The starting design is a 69-residue minibinder that lays two helices against a protein from Acidithrix ferrooxidans annotated as polyketide cyclase/dehydrase and lipid transport, possibly a single domain of it. All structures and binding outcomes here are computational estimates, and none has been measured.

Target sequence: MAIEDLSGDIEEGSATFIFDFVHFEAKYEEVVSLLEVDQAKWLGVASREILEDQSFVTRVGPSGLISKQVEVYMGESRQAFGCVLLPIAWESHSAKFLFPRLEGDLEFSRVDETHVRLALRGSYRVPLGAFGEKIDKLIMHRMAESTVRSFLTGVSDEISSRLH

Starting binder sequence: SSEAEELIDEFAPQYGKMQEDYVRELAAFKKANPDATEEDFEAFDARQKAKFEKYFDKFMEKYKAAKAQ

Here is the predicted structure of the unmutated complex.
Amino acid sequence: MAIEDLSGDIEEGSATFIFDFVHFEAKYEEVVSLLEVDQAKWLGVASREILEDQSFVTRVGPSGLISKQVEVYMGESRQAFGCVLLPIAWESHSAKFLFPRLEGDLEFSRVDETHVRLALRGSYRVPLGAFGEKIDKLIMHRMAESTVRSFLTGVSDEISSRLH
Amino acid sequence: SSEAEELIDEFAPQYGKMQEDYVRELAAFKKANPDATEEDFEAFDARQKAKFEKYFDKFMEKYKAAKAQ
Repeated sequence: MAIEDLSGDIEEGSATFIFDFVHFEAKYEEVVSLLEVDQAKWLGVASREILEDQSFVTRVGPSGLISKQVEVYMGESRQAFGCVLLPIAWESHSAKFLFPRLEGDLEFSRVDETHVRLALRGSYRVPLGAFGEKIDKLIMHRMAESTVRSFLTGVSDEISSRLH
Repeated sequence: SSEAEELIDEFAPQYGKMQEDYVRELAAFKKANPDATEEDFEAFDARQKAKFEKYFDKFMEKYKAAKAQ
């Protein structure tokens, strides 16, 4: 599925650039090898679960009647200039006025022999209508910051779990 | 201004709370309405959107006033 397919025919209001990163303990070569497993499809699944658990969707009640609220696209990895890049996009199925859309890239790079940098570089898009037309970009950036940081932390934790 | 910064800092957790409330209320809506149609879900979302818009409009009035100082 291409990023354009996730964008669909949603009328676009304001979009805000977002960039954030975390460092985590791992050997870069091991992370790269892990990302090659199953063409990183496991990471797309994990990313959806992370997003639904931390930021967009929580389990409700003991019945477990949680419906999937988020679609995640994870593209093919590519290597450039000592980094691995993975296209990523996510979008909510419903309540788009509350669950903004993202299109961008995950970037893995070496910090040193025992640390890897995981970054997300992309655009966060505010839902159209009263919300999107009225939101100051600073407000939108603050809305995105904790979600993006929590997502990056969740991904780095997942990778660390798989390597140890 | 510091008032505007405080308003933004208050908004972010409230926004997160509204996201959590939506998920909880949607689950309750599904449980109470097992035969709900797509139109029923659209009406549910419209009510949720109106609730958020009411809060957001009040927030924006305060924020714009604080920022103008």

The binder's first helix, from Ile8 to Tyr22, runs from a target helix bearing Ile139, Arg142 and Met143 to a target loop bearing Phe97, Leu98 and Phe99. Its second helix, from Lys49 to Lys67, meets the same loop and the target's stretch from Phe131 to Ile139. The contact is largely hydrophobic, with salt bridges toward its edges. Each round makes one or more swaps in the working design, the best-ranked binder so far, and is judged against it.

The first round is Tyr15Trp. The tyrosine packs against the target's Leu98 and Met143 and hydrogen-bonds to the Leu98 backbone. Predicted affinity falls. The variant has no reliable pose, so it is only a guess that the larger ring settles poorly in this version of the interface.

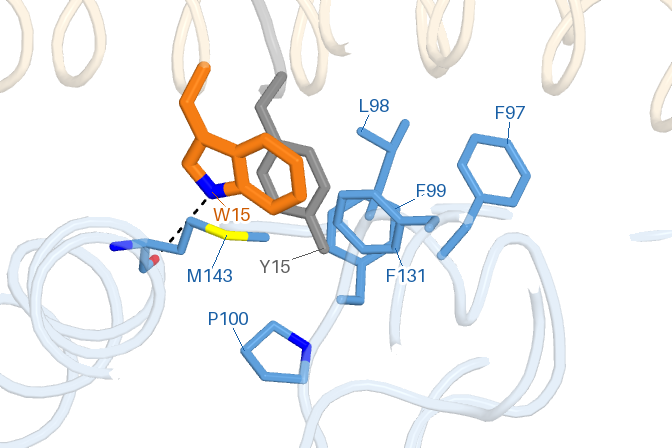
Tyr15Trp near target Leu98 and Met143, with the old side chain gray, the new one orange and target residues blue. In every panel, a dashed line is a polar contact in that particular model; some don't hold up in repeat predictions, and the text doesn't count them.

Next come Asp9Ala, Gln19Leu and Lys49Tyr. On the target, Asp9 forms a salt bridge with Arg142, Gln19 touches Leu98 and Phe99 and hydrogen-bonds to the Leu98 backbone, and Lys49 rests on Phe97. The variant ranks far worse and cannot be placed with confidence. Alanine cannot make the salt bridge, nor leucine the hydrogen bond, and either loss could contribute.

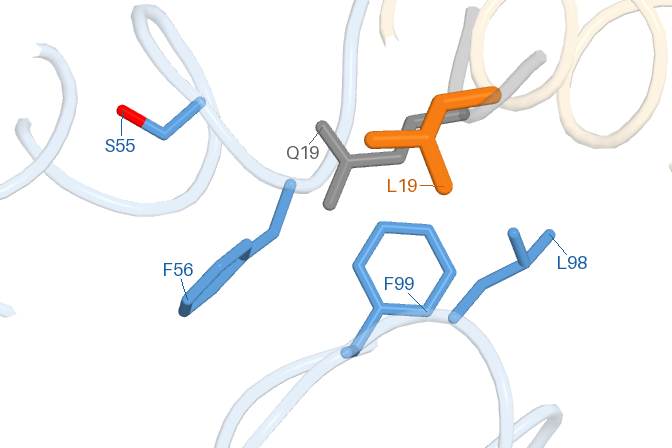
Gln19Leu on the earlier pose, beside target Leu98 and Phe99.

Round three combines Gln19Asp, Tyr22Arg and Phe56Leu. Besides Gln19's hold on the loop, these affect Tyr22, which covers the target's Ala95, Leu98 and Phe99, and Phe56, which meets its Lys134 and Ile135. The set is predicted to diminish binding sharply, and no dependable pose emerges. Placing charges against a greasy loop while removing aromatic rings is plausibly costly.

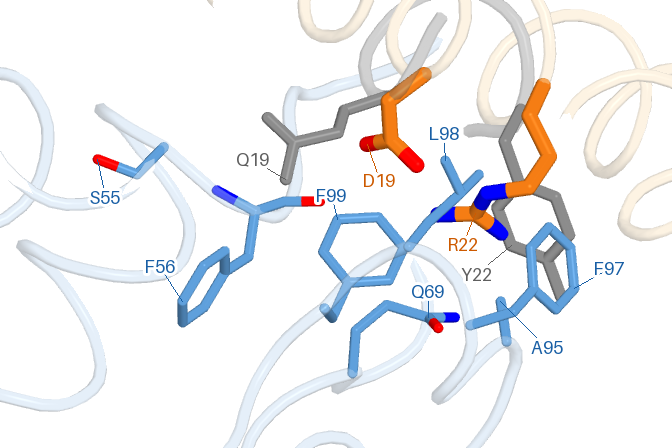
Gln19Asp and Tyr22Arg on the earlier pose, near target Ala95, Leu98 and Phe99.

Tyr15Gln is then paired with Asp57Trp. Tyr15 lies against the target's Leu98 and Met143, while Asp57 forms a salt bridge with its Lys134. The pair is far inferior by the score, with an uncertain placement. Glutamine may be a poor cover for that nonpolar patch, though its effect cannot be separated from the tryptophan's.

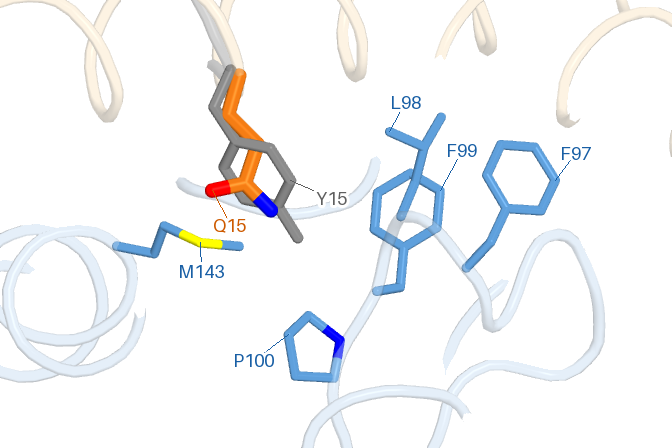
Tyr15Gln on the earlier pose, near target Leu98 and Met143.

Phe52Met alters a ring that sits among the target's Phe97, Leu98 and Phe131. Predicted affinity falls steeply, and the model offers no trustworthy pose. Methionine is hydrophobic too, which suggests that this aromatic cluster needs the broad, rigid face of a ring.

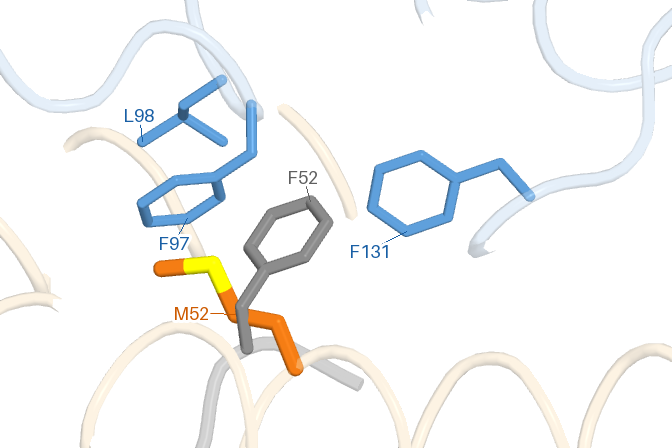
Phe52Met among target Phe97, Leu98 and Phe131.

The sixth round joins Val23Ser to Tyr63Met. Val23 only grazes the target's Phe56, Val57 and Phe99, whereas Tyr63 packs against its Asp136 and Ile139. These swaps are expected to hurt, and the pose is unresolved. Losing the tyrosine's packing is one possible cause, and serine's weak preference for helices another.

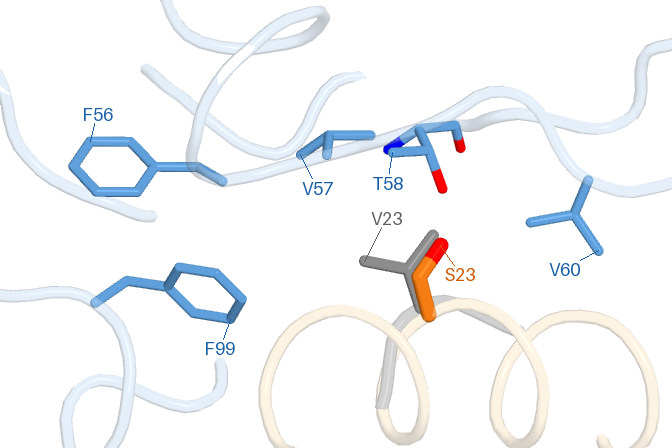
Val23Ser on the earlier pose, near target Phe56, Val57 and Phe99.

Phe56Val shrinks the binder side chain that lies on the target's Lys134 and Ile135. It ranks worse, without a convincing pose. Valine is probably too short to cover the same surface, and its branching suits a helix poorly.

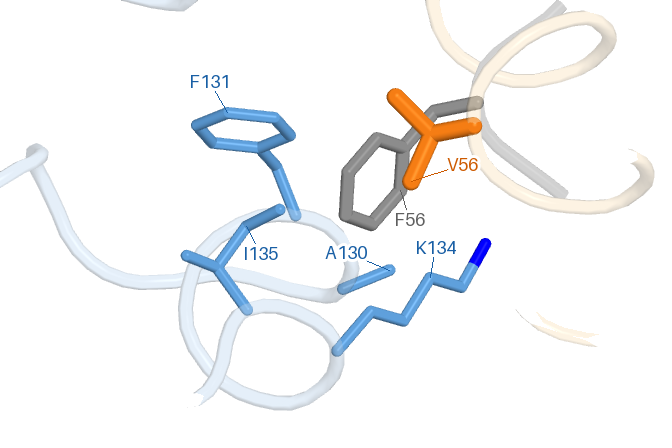
Phe56Val beside target Lys134 and Ile135.

Phe52Leu returns to the ring between the target's Phe97, Leu98 and Phe131. The variant is inferior by the score, though less so than the methionine version, and again cannot be positioned reliably. Hydrophobicity alone appears insufficient here.

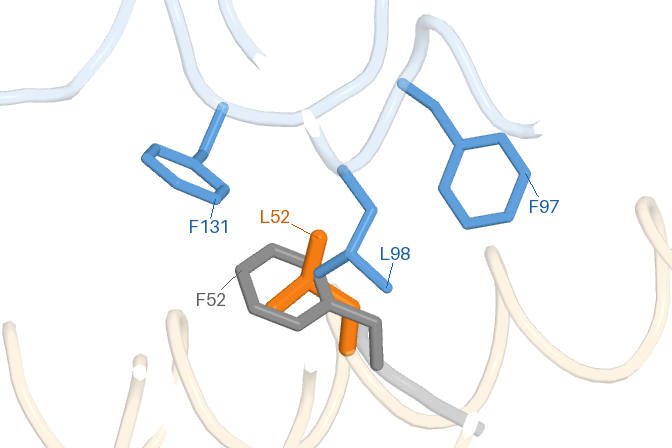
Phe52Leu among target Phe97, Leu98 and Phe131.

Tyr15Phe removes the hydroxyl from the residue that hydrogen-bonds to the target's Leu98 backbone and packs on Leu98 and Met143. Predicted affinity is essentially unchanged, and the starting sequence remains the working design. Phenylalanine keeps the packing without the hydrogen bond, implying that the ring does most of the work.

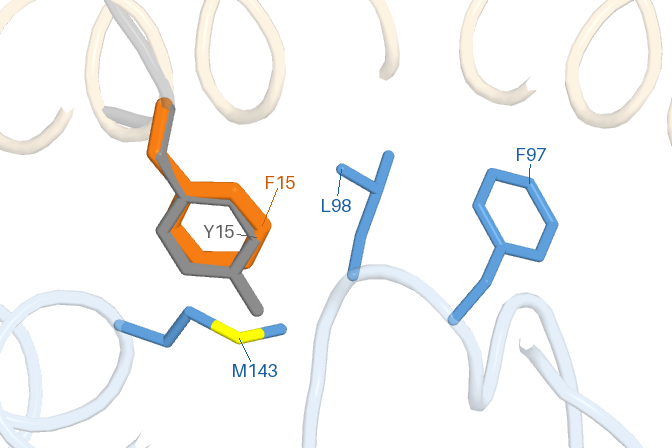
Tyr15Phe on the new pose, near target Phe97, Leu98 and Met143.

Round ten makes Asp45Glu and Asp57Asn. Asp45 hardly reaches the target's Ser94, Ala95 and Phe97, and Asp57 is the salt-bridge partner of its Lys134. The pair is predicted to boost binding, and both swaps enter the working design. Glu45 hydrogen-bonds to the target's Ala95 backbone, while Asn57 has no lasting target contact. Glutamate's extra reach may explain the gain, although it is not tested alone, and the salt bridge seems dispensable.

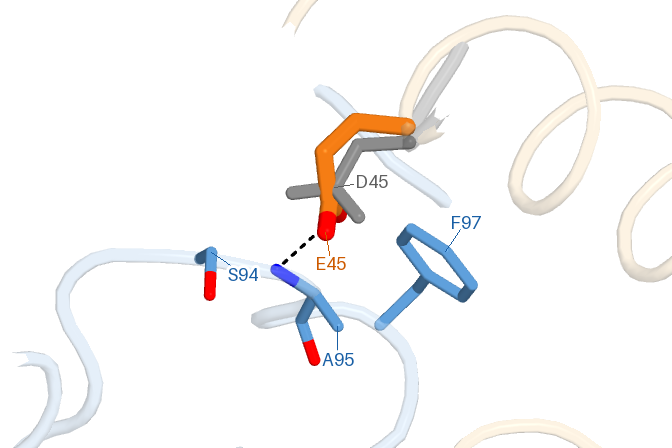
Asp45Glu on the new pose, beside target Ser94, Ala95 and Phe97.

Ala12Leu, Tyr15Trp and Glu53Leu follow. On the target, Ala12 touches Arg142 and Glu53 brushes Ala130, while Tyr15 packs on Leu98 and Met143 and now hydrogen-bonds to the Phe97 and Leu98 backbone. The variant is superior by the score, and all three swaps are carried forward. The pose shifts: Leu12 reaches the target's Met143 as well as Arg142, Leu53 meets its Phe131, and Trp15 lies on its Pro100 and Met143 while bonding to the Leu98 backbone. The binder's Phe11 loses contact with target Ile139. Broader hydrophobic coverage is a likely reason for the gain. Since tryptophan alone ranks worse in the starting design, its value seems to depend on the accompanying changes.

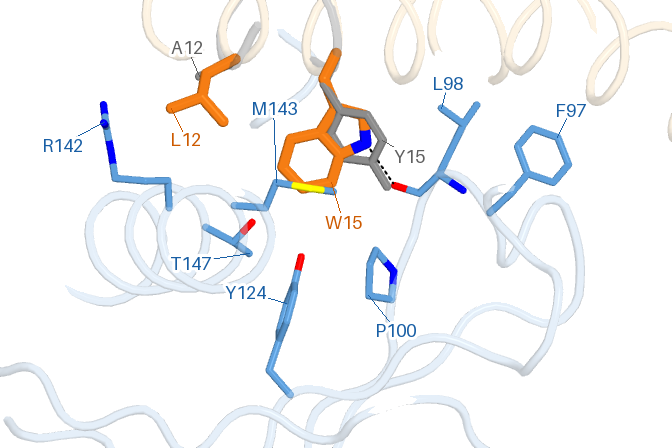
Tyr15Trp and Ala12Leu on the new pose, near target Leu98, Pro100, Arg142 and Met143.

The twelfth round couples Glu20His with Phe52Leu. Glu20 scarcely touches the target's Gln54, and Phe52 still sits among its Phe97, Leu98 and Phe131. Predicted affinity falls heavily, leaving no credible pose. This agrees with the earlier swaps at position 52, though histidine may add to the cost.

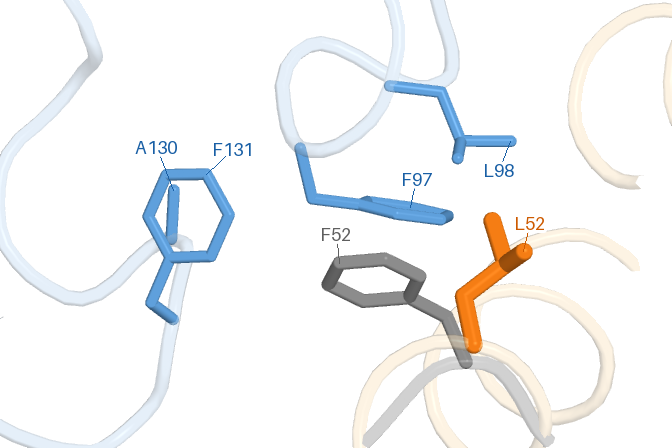
Phe52Leu on the earlier pose, among target Phe97, Leu98 and Phe131.

Tyr22Arg and Glu45Ala both act around the target's Ser94 and Ala95. Tyr22 now hydrogen-bonds to Ser94 and packs on target Gln69, Ala95, Leu98 and Phe99, while Glu45 touches Ser94 and bonds to the Ala95 backbone. The variant ranks much worse, and its placement is doubtful. Alanine cannot supply glutamate's hydrogen bond and arginine is a poor substitute for a ring, so this end of the loop probably loses its support.

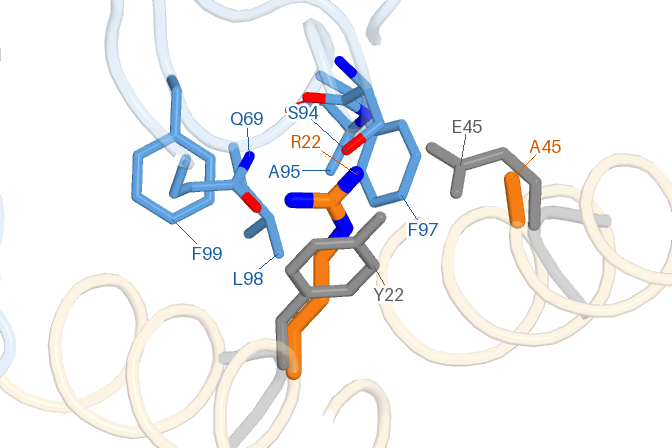
Tyr22Arg and Glu45Ala on the earlier pose, near target Ser94, Ala95 and Leu98.

Glu45Met is next combined with Tyr63Met. Glu45 holds the target's Ala95 backbone, and Tyr63 now hydrogen-bonds to its Asp136 while packing on Asp136 and Ile139. The swaps are expected to hurt considerably, and no pose is well supported. Methionine is a poor hydrogen-bonding partner, so the binder may lose polar anchors at both ends of the site.

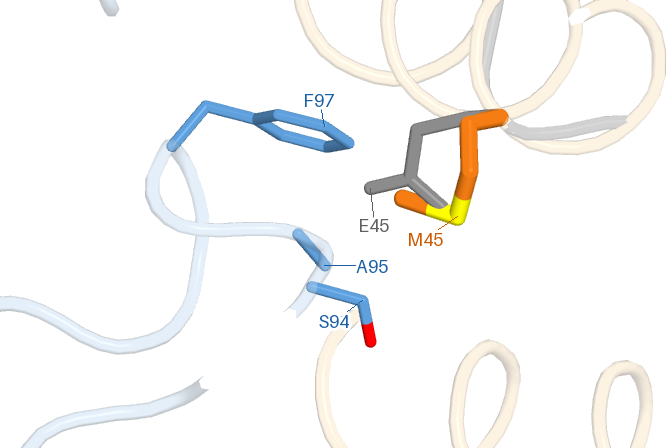
Glu45Met on the earlier pose, beside target Ser94, Ala95 and Phe97.

Round fifteen brings Leu12Phe, Met18Tyr and Lys49Leu. On the target, Leu12 packs against Arg142 and Met143, Met18 skims Leu98, and Lys49 lies on Phe97 and now hydrogen-bonds to the Gly129 backbone. The result is far inferior by the score. Phe12 keeps leucine's partners, Tyr18 packs on Leu98, and Leu49 retains Phe97 but not the hydrogen bond. A salt bridge from the binder's Lys64 to target Glu133 also disappears. The polar losses may outweigh the added packing, but no single swap can be blamed.

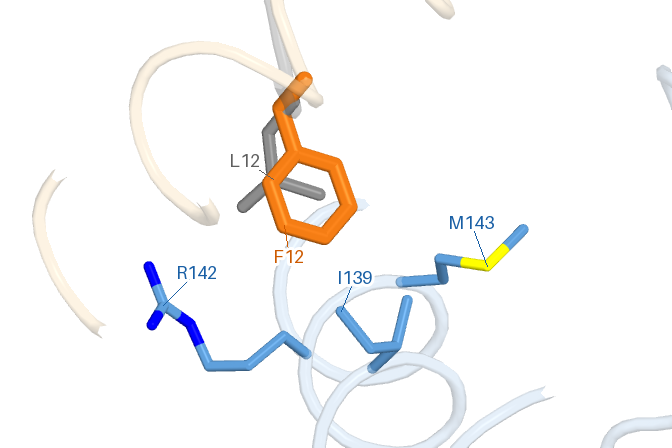
Leu12Phe beside target Ile139, Arg142 and Met143.

Leu12Ile and Gln19Glu are then tried together. Leu12 contacts the target's Arg142 and Met143, and Gln19 lies on its Leu98 and Phe99, hydrogen-bonding to the Leu98 backbone. The pair is predicted to diminish binding. Ile12 keeps the same partners, and Glu19 adds target Ile66 but loses the hydrogen bond. A charged carboxylate cannot donate a hydrogen bond as the amide can, and it is probably costly among nonpolar neighbors.

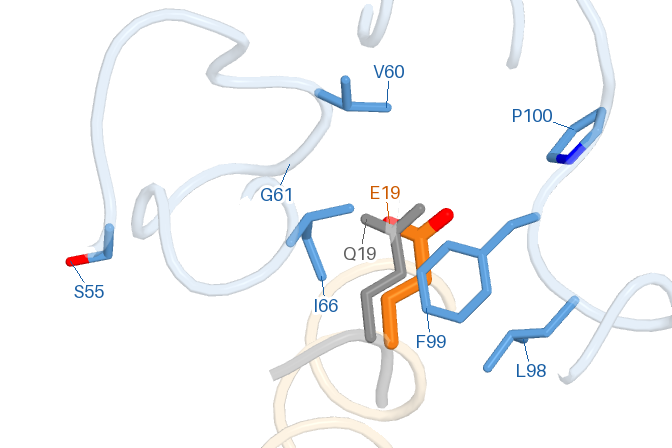
Gln19Glu near target Ile66, Leu98 and Phe99.

Gln14Met changes a first-helix residue with no persistent target contact. Predicted affinity rises, and the swap joins the working design. Methionine makes no steady contact either, so the interface contacts do not explain the gain.

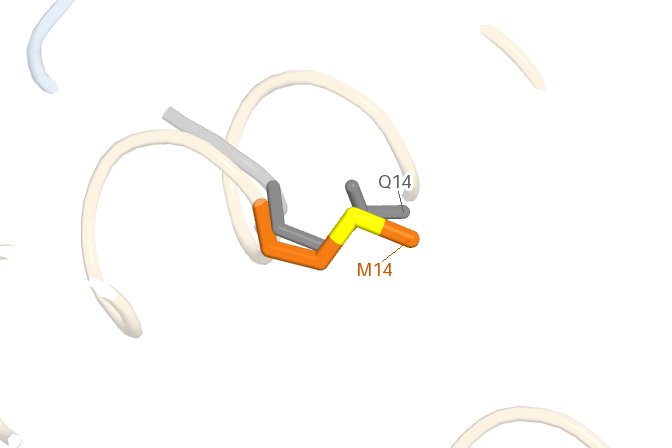
Gln14Met, with no target residue close enough to be drawn.

Gln48Leu replaces a residue that only just reaches the target's Phe97. It ranks far worse. Leu48 has no stable target contact, and the pose shifts: the binder's Trp15 trades target Pro100 for Leu98 and Phe131, Met18 gains target Leu98, and Tyr22 loses target Gln69. The cost may therefore be indirect, arising from a less favorable seating of the binder.

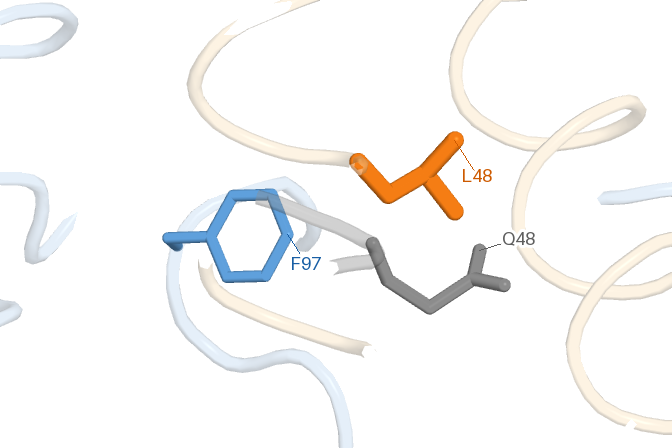
Gln48Leu near target Phe97.

Another round combines Trp15Leu, Lys31Ala and Phe56Leu. Trp15 packs on the target's Pro100 and Met143 and bonds to its Leu98 backbone, Lys31 has no regular target contact, and Phe56 now rests on target Phe131 and Ile135. Predicted affinity falls markedly, and the pose becomes unreliable. Replacing two aromatic rings with smaller side chains probably leaves the interface underfilled.

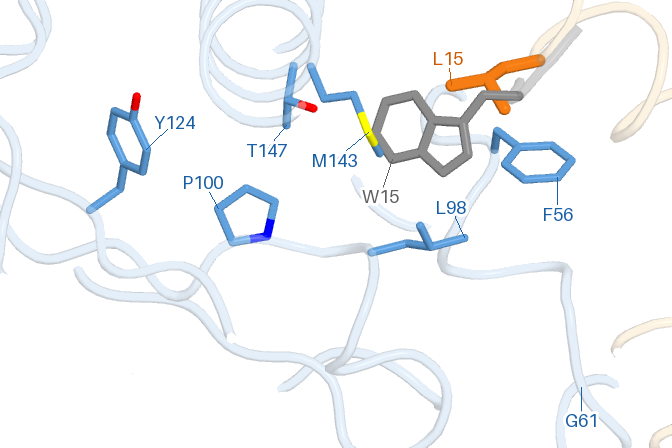
Trp15Leu near target Leu98, Pro100 and Met143.

The best design overall is the one reached with Gln14Met, which also carries Ala12Leu, Tyr15Trp, Asp45Glu, Glu53Leu and Asp57Asn. It ranks far better than the start, and its interface is predicted with confidence.

Final binder sequence: SSEAEELIDEFLPMWGKMQEDYVRELAAFKKANPDATEEDFEAFEARQKAKFLKYFNKFMEKYKAAKAQ

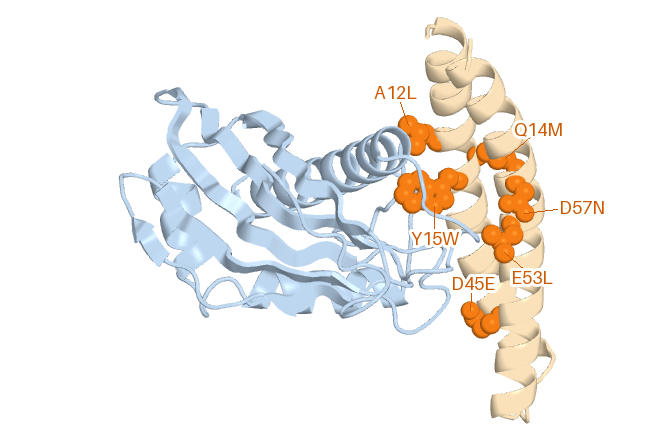
The final complex, with the target pale blue, the binder pale orange and side chains that differ from the start as orange spheres.

Against this target, the predictions favor an aromatic core. The clearest preferences are for phenylalanine at binder position 52, among target Phe97, Leu98 and Phe131, and at 56, over target Ile135. Position 15 appears to need a ring, with tryptophan favored only in the company of other changes, including leucines at 12 and 53 that extend the packing onto target Met143 and Phe131. The binder's Ile8, Phe11, Phe59 and Met60 cover target Ile139 in the final model but are never varied.

Around this core, the predictions favor side chains able to hydrogen-bond: glutamine at 19 and glutamate at 45 for the target's loop backbone, and tyrosines at 22 and 63 for its Ser94 and Asp136. Lys49 against target Phe97 and the salt bridges from Asp9, Lys64 and Lys67 to target Arg142, Glu133 and Asp136 also remain, though none of these is tested alone. Methionine at 14 is favored for reasons that are unclear. The predictions argue against trading core rings for aliphatic side chains, putting charges at 19 or 22, and adding hydrophobic residues indiscriminately at the rim, where even Gln48Leu is expected to hurt badly.